# Shaping a minibinder for a bacterial 8-oxo-dGTP diphosphatase

The starting design is a 63-residue minibinder with three helices, resting mainly by its opening loop and helix 1 against a bacterial 8-oxo-dGTP diphosphatase. Every structure and binding outcome here is computed, and nothing is measured.

Target sequence: MMKKQINVVGAILMNDGKILCAQRSENMSLSLMWEFPGGKIEEGETPQMALKRELNEELLINVEVSPDIFETTTYEYDFGIVTLTTFICQLINGTPQLTEHAAIKWLKRNELETLNWAPADIPAVKKLALD

Starting design: NENFDDIDIYAFLYEATQKAEARGDEEMLARLEYLEDRFDEDGAMTKKEKRELARFLLDYIRQ

A model of the two together, with the target as the first chain:
Amino acid sequence: MMKKQINVVGAILMNDGKILCAQRSENMSLSLMWEFPGGKIEEGETPQMALKRELNEELLINVEVSPDIFETTTYEYDFGIVTLTTFICQLINGTPQLTEHAAIKWLKRNELETLNWAPADIPAVKKLALD
Amino acid sequence: NENFDDIDIYAFLYEATQKAEARGDEEMLARLEYLEDRFDEDGAMTKKEKRELARFLLDYIRQ
């Protein structure tokens, strides 16, 4: 029996040489692990529209999203196979506000690997650290 | 007061299904299949409905 296929997009939000990292809350699945914020693409959305919506909902910010994919990663969790597609984003306006996440951090590329990242996010993190 | 994302809902559906299977709860299994189909259908659930679904699933998991 094949596991559930779960497709999500994630934002690699860059501002002033740093990347926004968001920590999942204690009550969430993948508790307290770090991630690039994002979610499902809904009906009628491009990945860019979905990320702009998600970042506005989750962090109350407005972003510009790259037309190009940065990285696509598949990871098999117990609950399903997650395919995470990440996009570079730039902050247009707003200061991130916590609405869902436990914490946020702005880190340089060489600092990213100090965090306990959700497994699906790790390949993008490693790619960023080598860039 | 808890906000859950789509990944949470998938994880909760999995755990609730595991629990319903262990209990032999055929009625709940059928209900979970229906809820999963609705959650997967693009635009079928509002943000409020997703929060209600997440709360329902978590409550069942914790029984």

Residues belong to the binder unless marked as the target's. Asp5 and Asp8 form salt bridges with target Arg24, while Ile7, Ala11 and Tyr14 gather around target Phe79. From helix 2, Glu36 and Asp40 pair with target Lys4. Each variant is made from, and compared with, the best design so far, called the parent.

## E36D/D42P

What happens if an acid in helix 2 is shortened and one in the next loop becomes proline?

Prediction: Modelled binding is stronger, and this variant becomes the parent. Asp36 keeps the salt bridge to target Lys4. Pro42 rests against target Glu42 and Glu43, where Asp42 put one negative charge near another. Relief of that repulsion may explain the gain, though neither change is tested alone.

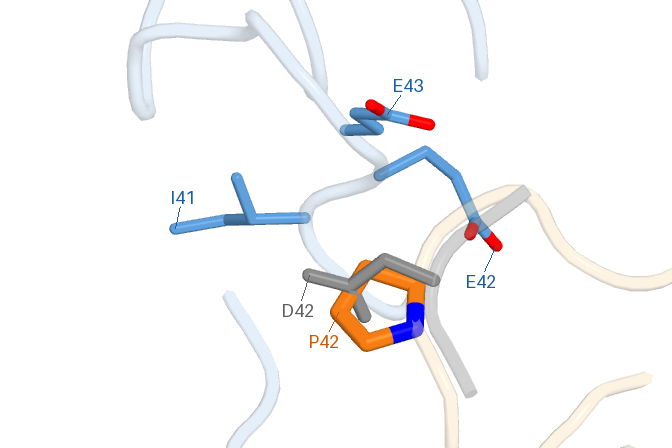
D42P beside target Ile41, Glu42 and Glu43, with the old side chain gray, the new one orange and target residues blue. Here and below, any dashes link polar atoms that lie close in one sampled model; the text goes by what most predictions agree on, which may be fewer bonds.

## D36W/K50L

Can tryptophan and leucine replace charges in helices 2 and 3?

Prediction: Computed binding is far weaker. Trp36 touches target Lys4 but cannot pair with its charge, and Asp40 loses its bridge to that lysine too. Leu50 gives up the salt bridge from Lys50 to target Glu42. The lost charge pairs are the likely cost.

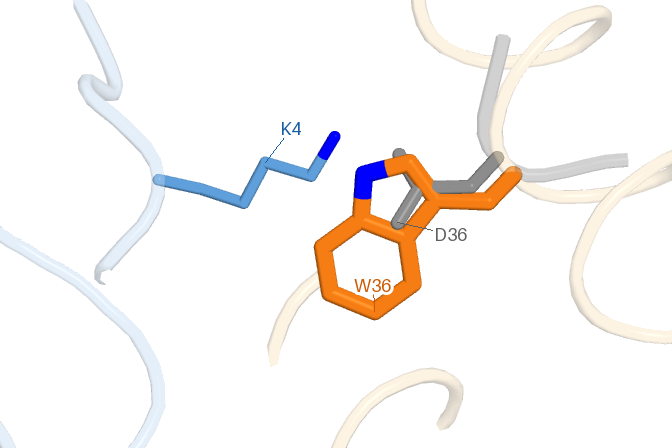
D36W beside target Lys4.

## D6T/F39L

How do threonine in helix 1 and leucine in helix 2 fare?

Prediction: They weaken predicted binding. Thr6 avoids the repulsion Asp6 meets near target Glu42 and Glu54, but loses the hydrogen bond to the backbone of target Lys40. Leu39 only grazes that lysine, which Phe39 held through packing and a backbone hydrogen bond.

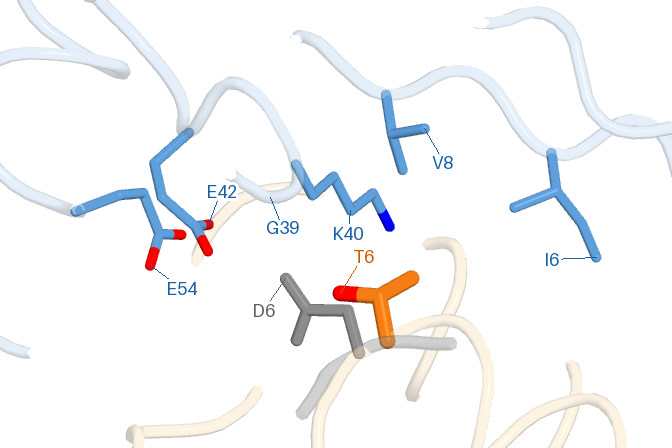
D6T near target Lys40, Glu42 and Glu54.

## Y10M/D40Y

What if helix 1 trades a tyrosine for methionine while helix 2 trades an acid for tyrosine?

Prediction: Expected binding is about the same, so the parent stays. Met10 leaves target Lys4 and Lys40, keeps target Ile6, and reaches target Phe79, Gly80 and Val82. Tyr40 lies against target Lys4 and Ile6 instead of forming a salt bridge. New nonpolar contact may offset the lost pairing.

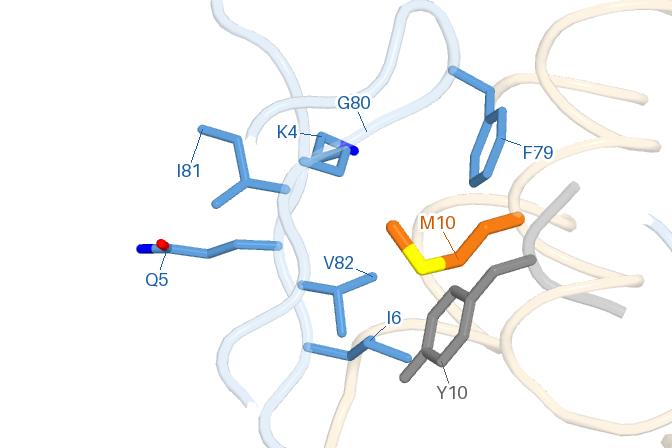
Y10M among target Lys4, Ile6, Phe79 and Val82.

## F4Y/F39L

Suppose a ring in the opening loop gains a hydroxyl, again with leucine at 39. What follows?

Prediction: The variant is predicted to bind more weakly. Tyr4 keeps Phe4's contact with target Asn27 but loses target Met28, and Leu39 lets go of target Lys40. Both variants containing F39L fall behind, which casts suspicion on it without isolating it.

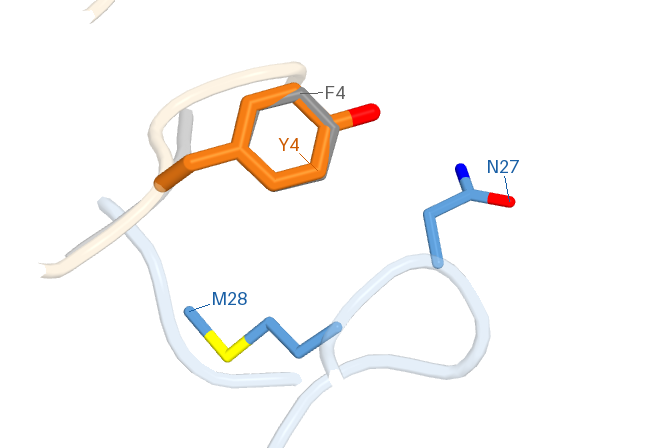
F4Y beside target Asn27 and Met28.

## D8Y/Y10F

What do tyrosine at 8 and phenylalanine at 10 do to helix 1's hold?

Prediction: Binding is computed to be far weaker, and the binder can no longer be placed reliably. In the parent, Asp8 pairs with target Arg24 and hydrogen-bonds to the backbone and side chain of target Ser29. A bulky neutral ring probably suits that polar site poorly, but the new contacts are unknown and Y10F may contribute.

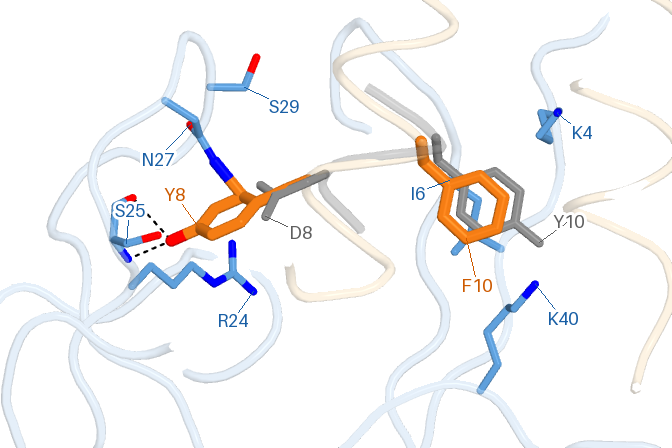
D8Y/Y10F with target Lys4, Ile6, Arg24, Ser29 and Lys40.

## D6N/F39V

And if positions 6 and 39 take asparagine and valine?

Prediction: Modelled binding hardly moves, and the parent is kept. Asn6 still touches target Lys40, shedding both the hydrogen bond and the repulsion of Asp6, while Val39 loses touch with that lysine. Fresh contacts, from Phe12 to target Ser29 and from the Asp36 backbone to target Lys4, may compensate.

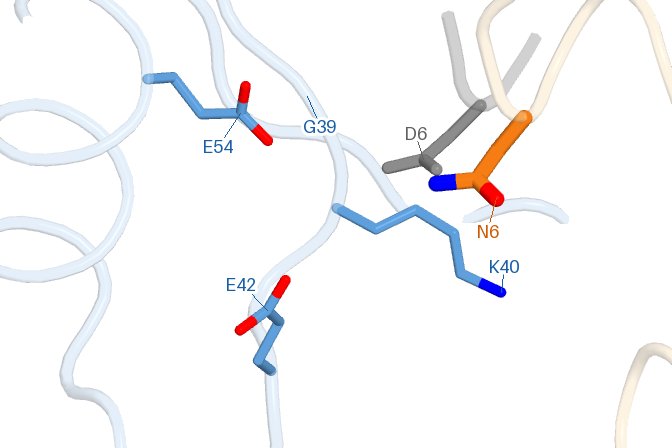
D6N near target Lys40, Glu42 and Glu54.

## D6E/I7L

In helix 1, what comes of lengthening an acid and moving its neighbour's branch point?

Prediction: Stronger predicted binding makes this the new parent. Glu6 exchanges Asp6's hydrogen bond for a salt bridge with target Lys40 and clears the nearby target acids, plausibly through its longer reach. Leu7 keeps target Phe79 and adds target Ile6. Either change, or both, could be responsible.

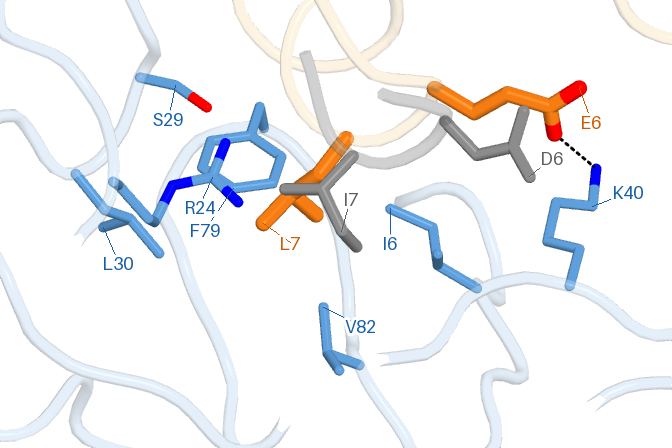
D6E/I7L with target Ile6, Lys40 and Phe79.

## A11F/Y14N

Can helix 1 carry a ring at 11 instead of 14?

Prediction: Expected binding becomes much weaker. Phe11 retains Ala11's contact with target Phe79 and adds target Ser29. Asn14 still reaches target Phe79 but loses target Asp78. Tyrosine may cover this target loop better, or phenylalanine may crowd a space suited to alanine.

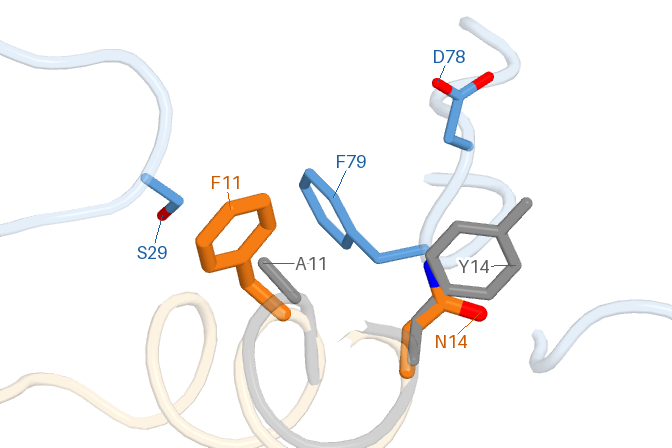
A11F/Y14N beside target Ser29, Asp78 and Phe79.

## N1S/E6D/L7M

What if the chain starts with serine, position 6 returns to aspartate and position 7 takes methionine?

Prediction: Together they give weaker computed binding. Asp6 loses the salt bridge to target Lys40 and again sits near target Glu42 and Glu54. Met7 keeps target Phe79 but swaps target Ile6 for target Arg24 and Val82. Ser1 gives up only faint contacts, so positions 6 and 7 seem likelier causes.

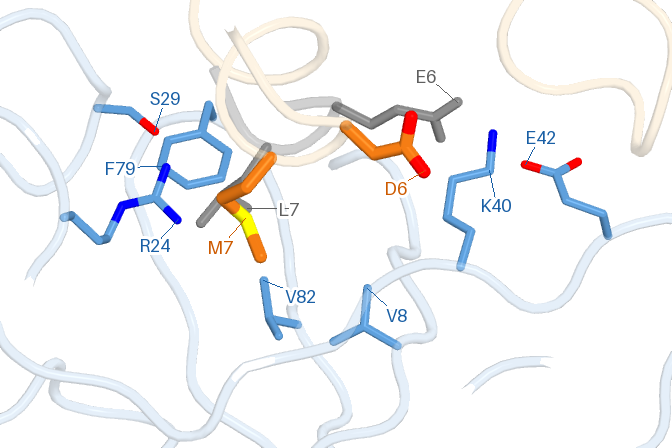
E6D/L7M among target Arg24, Lys40, Glu42, Phe79 and Val82.

## N1I/F12S

How about isoleucine at the chain's start and serine in helix 1?

Prediction: Predicted binding is far weaker. Asn1 brushes target Ser25 and Asn27, Phe12 brushes target Asn27 and Ser29, and neither replacement holds a contact. Such small losses hardly explain the drop. The effect may be indirect, since Asn3, Phe4 and Leu7 also lose contacts.

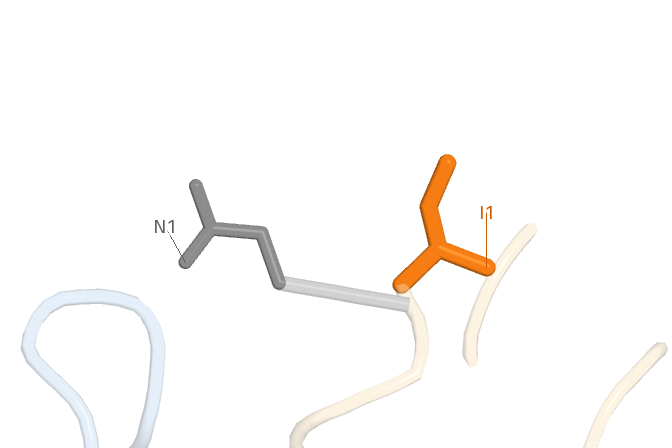
N1I with the old binder laid onto the new pose and no target residue near enough to draw.

## N3I/Y10P

What happens with isoleucine in the opening loop and proline inside helix 1?

Prediction: Modelled binding is essentially unchanged, and the parent stays. Ile3 keeps target Glu100 but loses the hydrogen bond to the backbone of target Thr99. Pro10 keeps target Lys4 and Ile6 but loses target Phe79 and Lys40, and Glu6's salt bridge goes too. Proline usually strains a helix, and the contacts do not explain this tolerance.

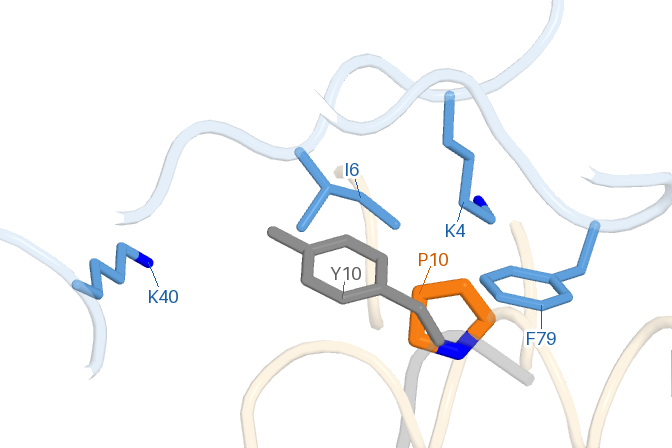
Y10P among target Lys4, Ile6, Lys40 and Phe79.

## D37E/K48R

Do two charge-preserving changes in helices 2 and 3 matter?

Prediction: Computed binding stays level, and the pair is not carried forward. Neither position has a lasting target contact before or after, which fits the result.

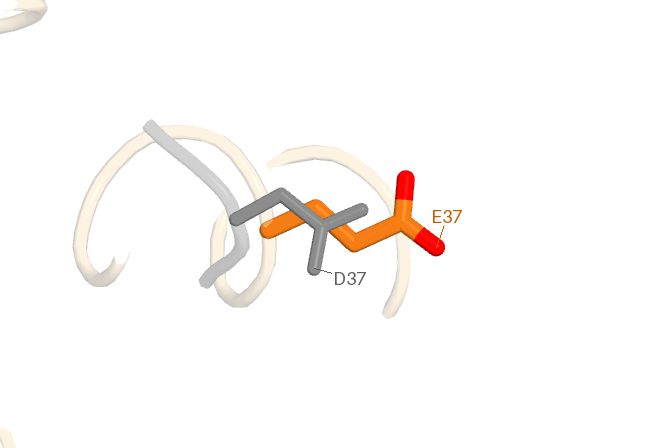
D37E, with no target residue near enough to draw.

## I9V/L13I/D37E

What if D37E comes instead with valine at 9 and isoleucine at 13, both in helix 1?

Prediction: This variant is expected to bind more strongly and becomes the parent. None of the new residues holds a target contact, and Leu13 only skimmed target Lys4. Elsewhere, Lys47 gains a salt bridge to target Glu100. Since D37E/K48R makes little difference, the helix 1 changes may be adjusting the binder's internal packing.

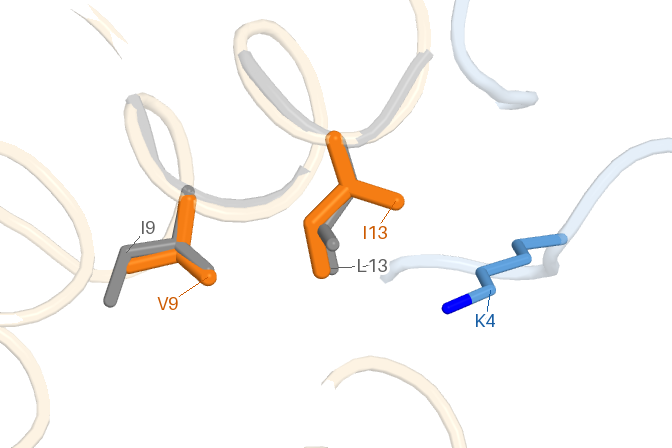
I9V/L13I with target Lys4.

## E2D/A11E

What follows from a shorter acid in the opening loop and a new one in helix 1?

Prediction: Binding comes out weaker in the model. Asp2 loses Glu2's hydrogen bond to target Asn27. Glu11 adds target Ser29 but brings a charge against target Phe79, whose nonpolar ring probably suits alanine better.

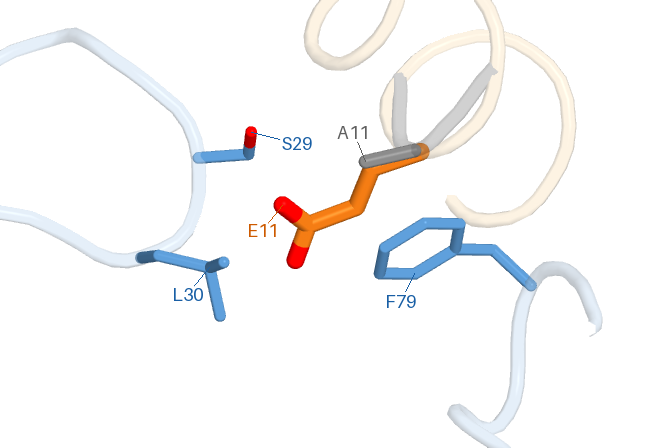
A11E beside target Ser29, Leu30 and Phe79.

## D8E/F12D

How does helix 1 respond to glutamate at 8 and aspartate at 12?

Prediction: Computed binding weakens sharply, and the binder shifts on the target. Glu8 keeps the hydrogen bonds to target Ser29 but loses the salt bridge to target Arg24. Asp12 abandons target Met28 and Ser29, which Phe12 covers in this parent. Both the acid's length and the ring's coverage may matter.

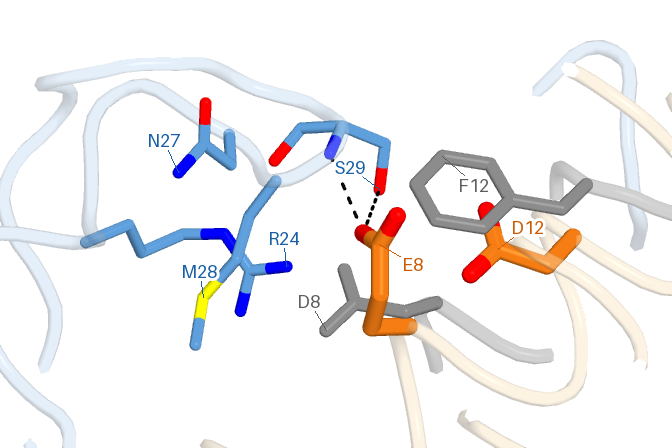
D8E/F12D with target Arg24, Asn27, Met28 and Ser29.

## E2D/F4Y

What if aspartate at 2 and tyrosine at 4 meet in the opening loop?

Prediction: The pair weakens modelled binding. Asp2 keeps the hydrogen bond to target Asn27 this time, while Tyr4 again loses target Met28, and Glu6 loses its bridge to target Lys40. The repeated loss suggests that a hydroxyl fits poorly at position 4.

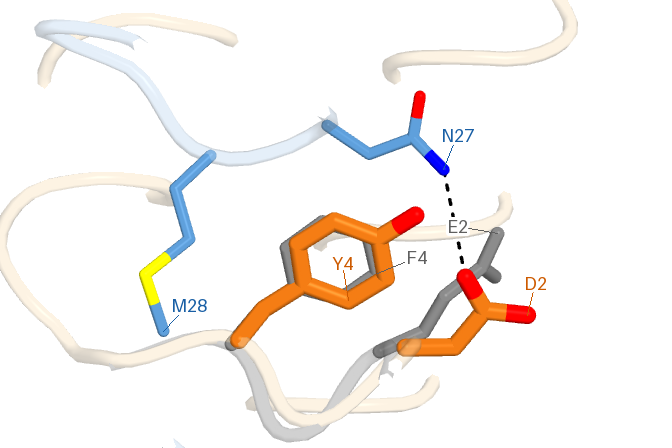
E2D/F4Y beside target Asn27 and Met28.

## L7M/R62A

What do methionine in helix 1 and alanine near the end of helix 3 bring?

Prediction: Weaker binding is predicted. Met7 again gives up target Ile6 for target Val82. Ala62 cannot make Arg62's hydrogen bond to target Asn27, and Leu58 loses that residue too. The cost could lie at either site.

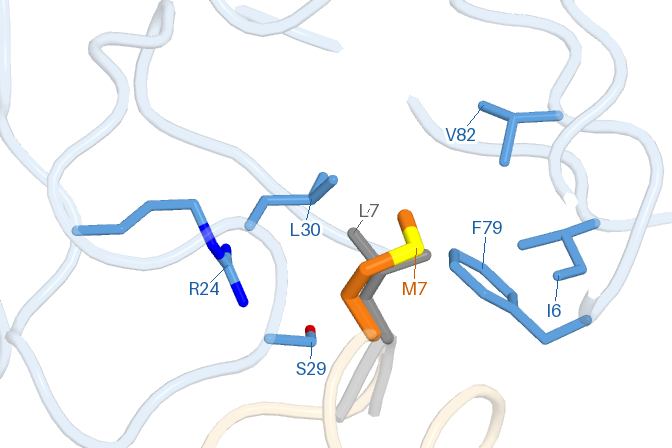
L7M among target Ile6, Phe79 and Val82.

## What this target wants from a binder

The best design carries D6E/I7L/I9V/L13I/E36D/D37E/D42P. Its predicted binding is far stronger than that of the starting design, and its interface is modelled with confidence.

Final design: NENFDELDVYAFIYEATQKAEARGDEEMLARLEYLDERFDEPGAMTKKEKRELARFLLDYIRQ

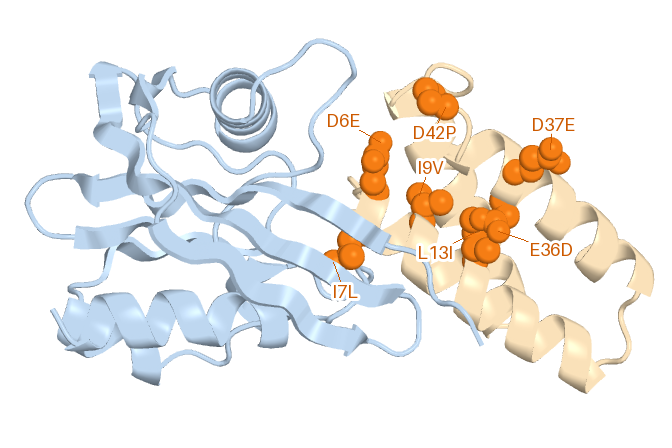
The final complex, with the target pale blue, the binder pale orange and side chains that differ from the start as orange spheres.

The predictions favor a helix 1 that combines acids with nonpolar contact: a short aspartate at 8 for target Arg24 and Ser29, a longer glutamate at 6 for target Lys40, and Leu7, a small Ala11 and an aromatic Tyr14 around target Phe79. Along the target loop from Asn27 to Ser29, they favor phenylalanines at 4 and 12, with hydrogen bonds from Glu2 and Arg62.

Around this centre, they favor acids at 36 and 40 facing target Lys4, a neutral proline at 42 beside the target's acidic loop, and basic Lys47 and Arg51 toward target Glu100. Position 10 can tolerate quite different side chains, and small nonpolar changes off the interface are worth exploring.

The predictions discourage enlarging position 8 or 11, removing the ring at 12 or 14, and replacing the charges at 36 and 50 with hydrophobic groups, as well as using tyrosine at 4, methionine at 7 or leucine at 39. Because every variant combines changes, each of these preferences remains an inference.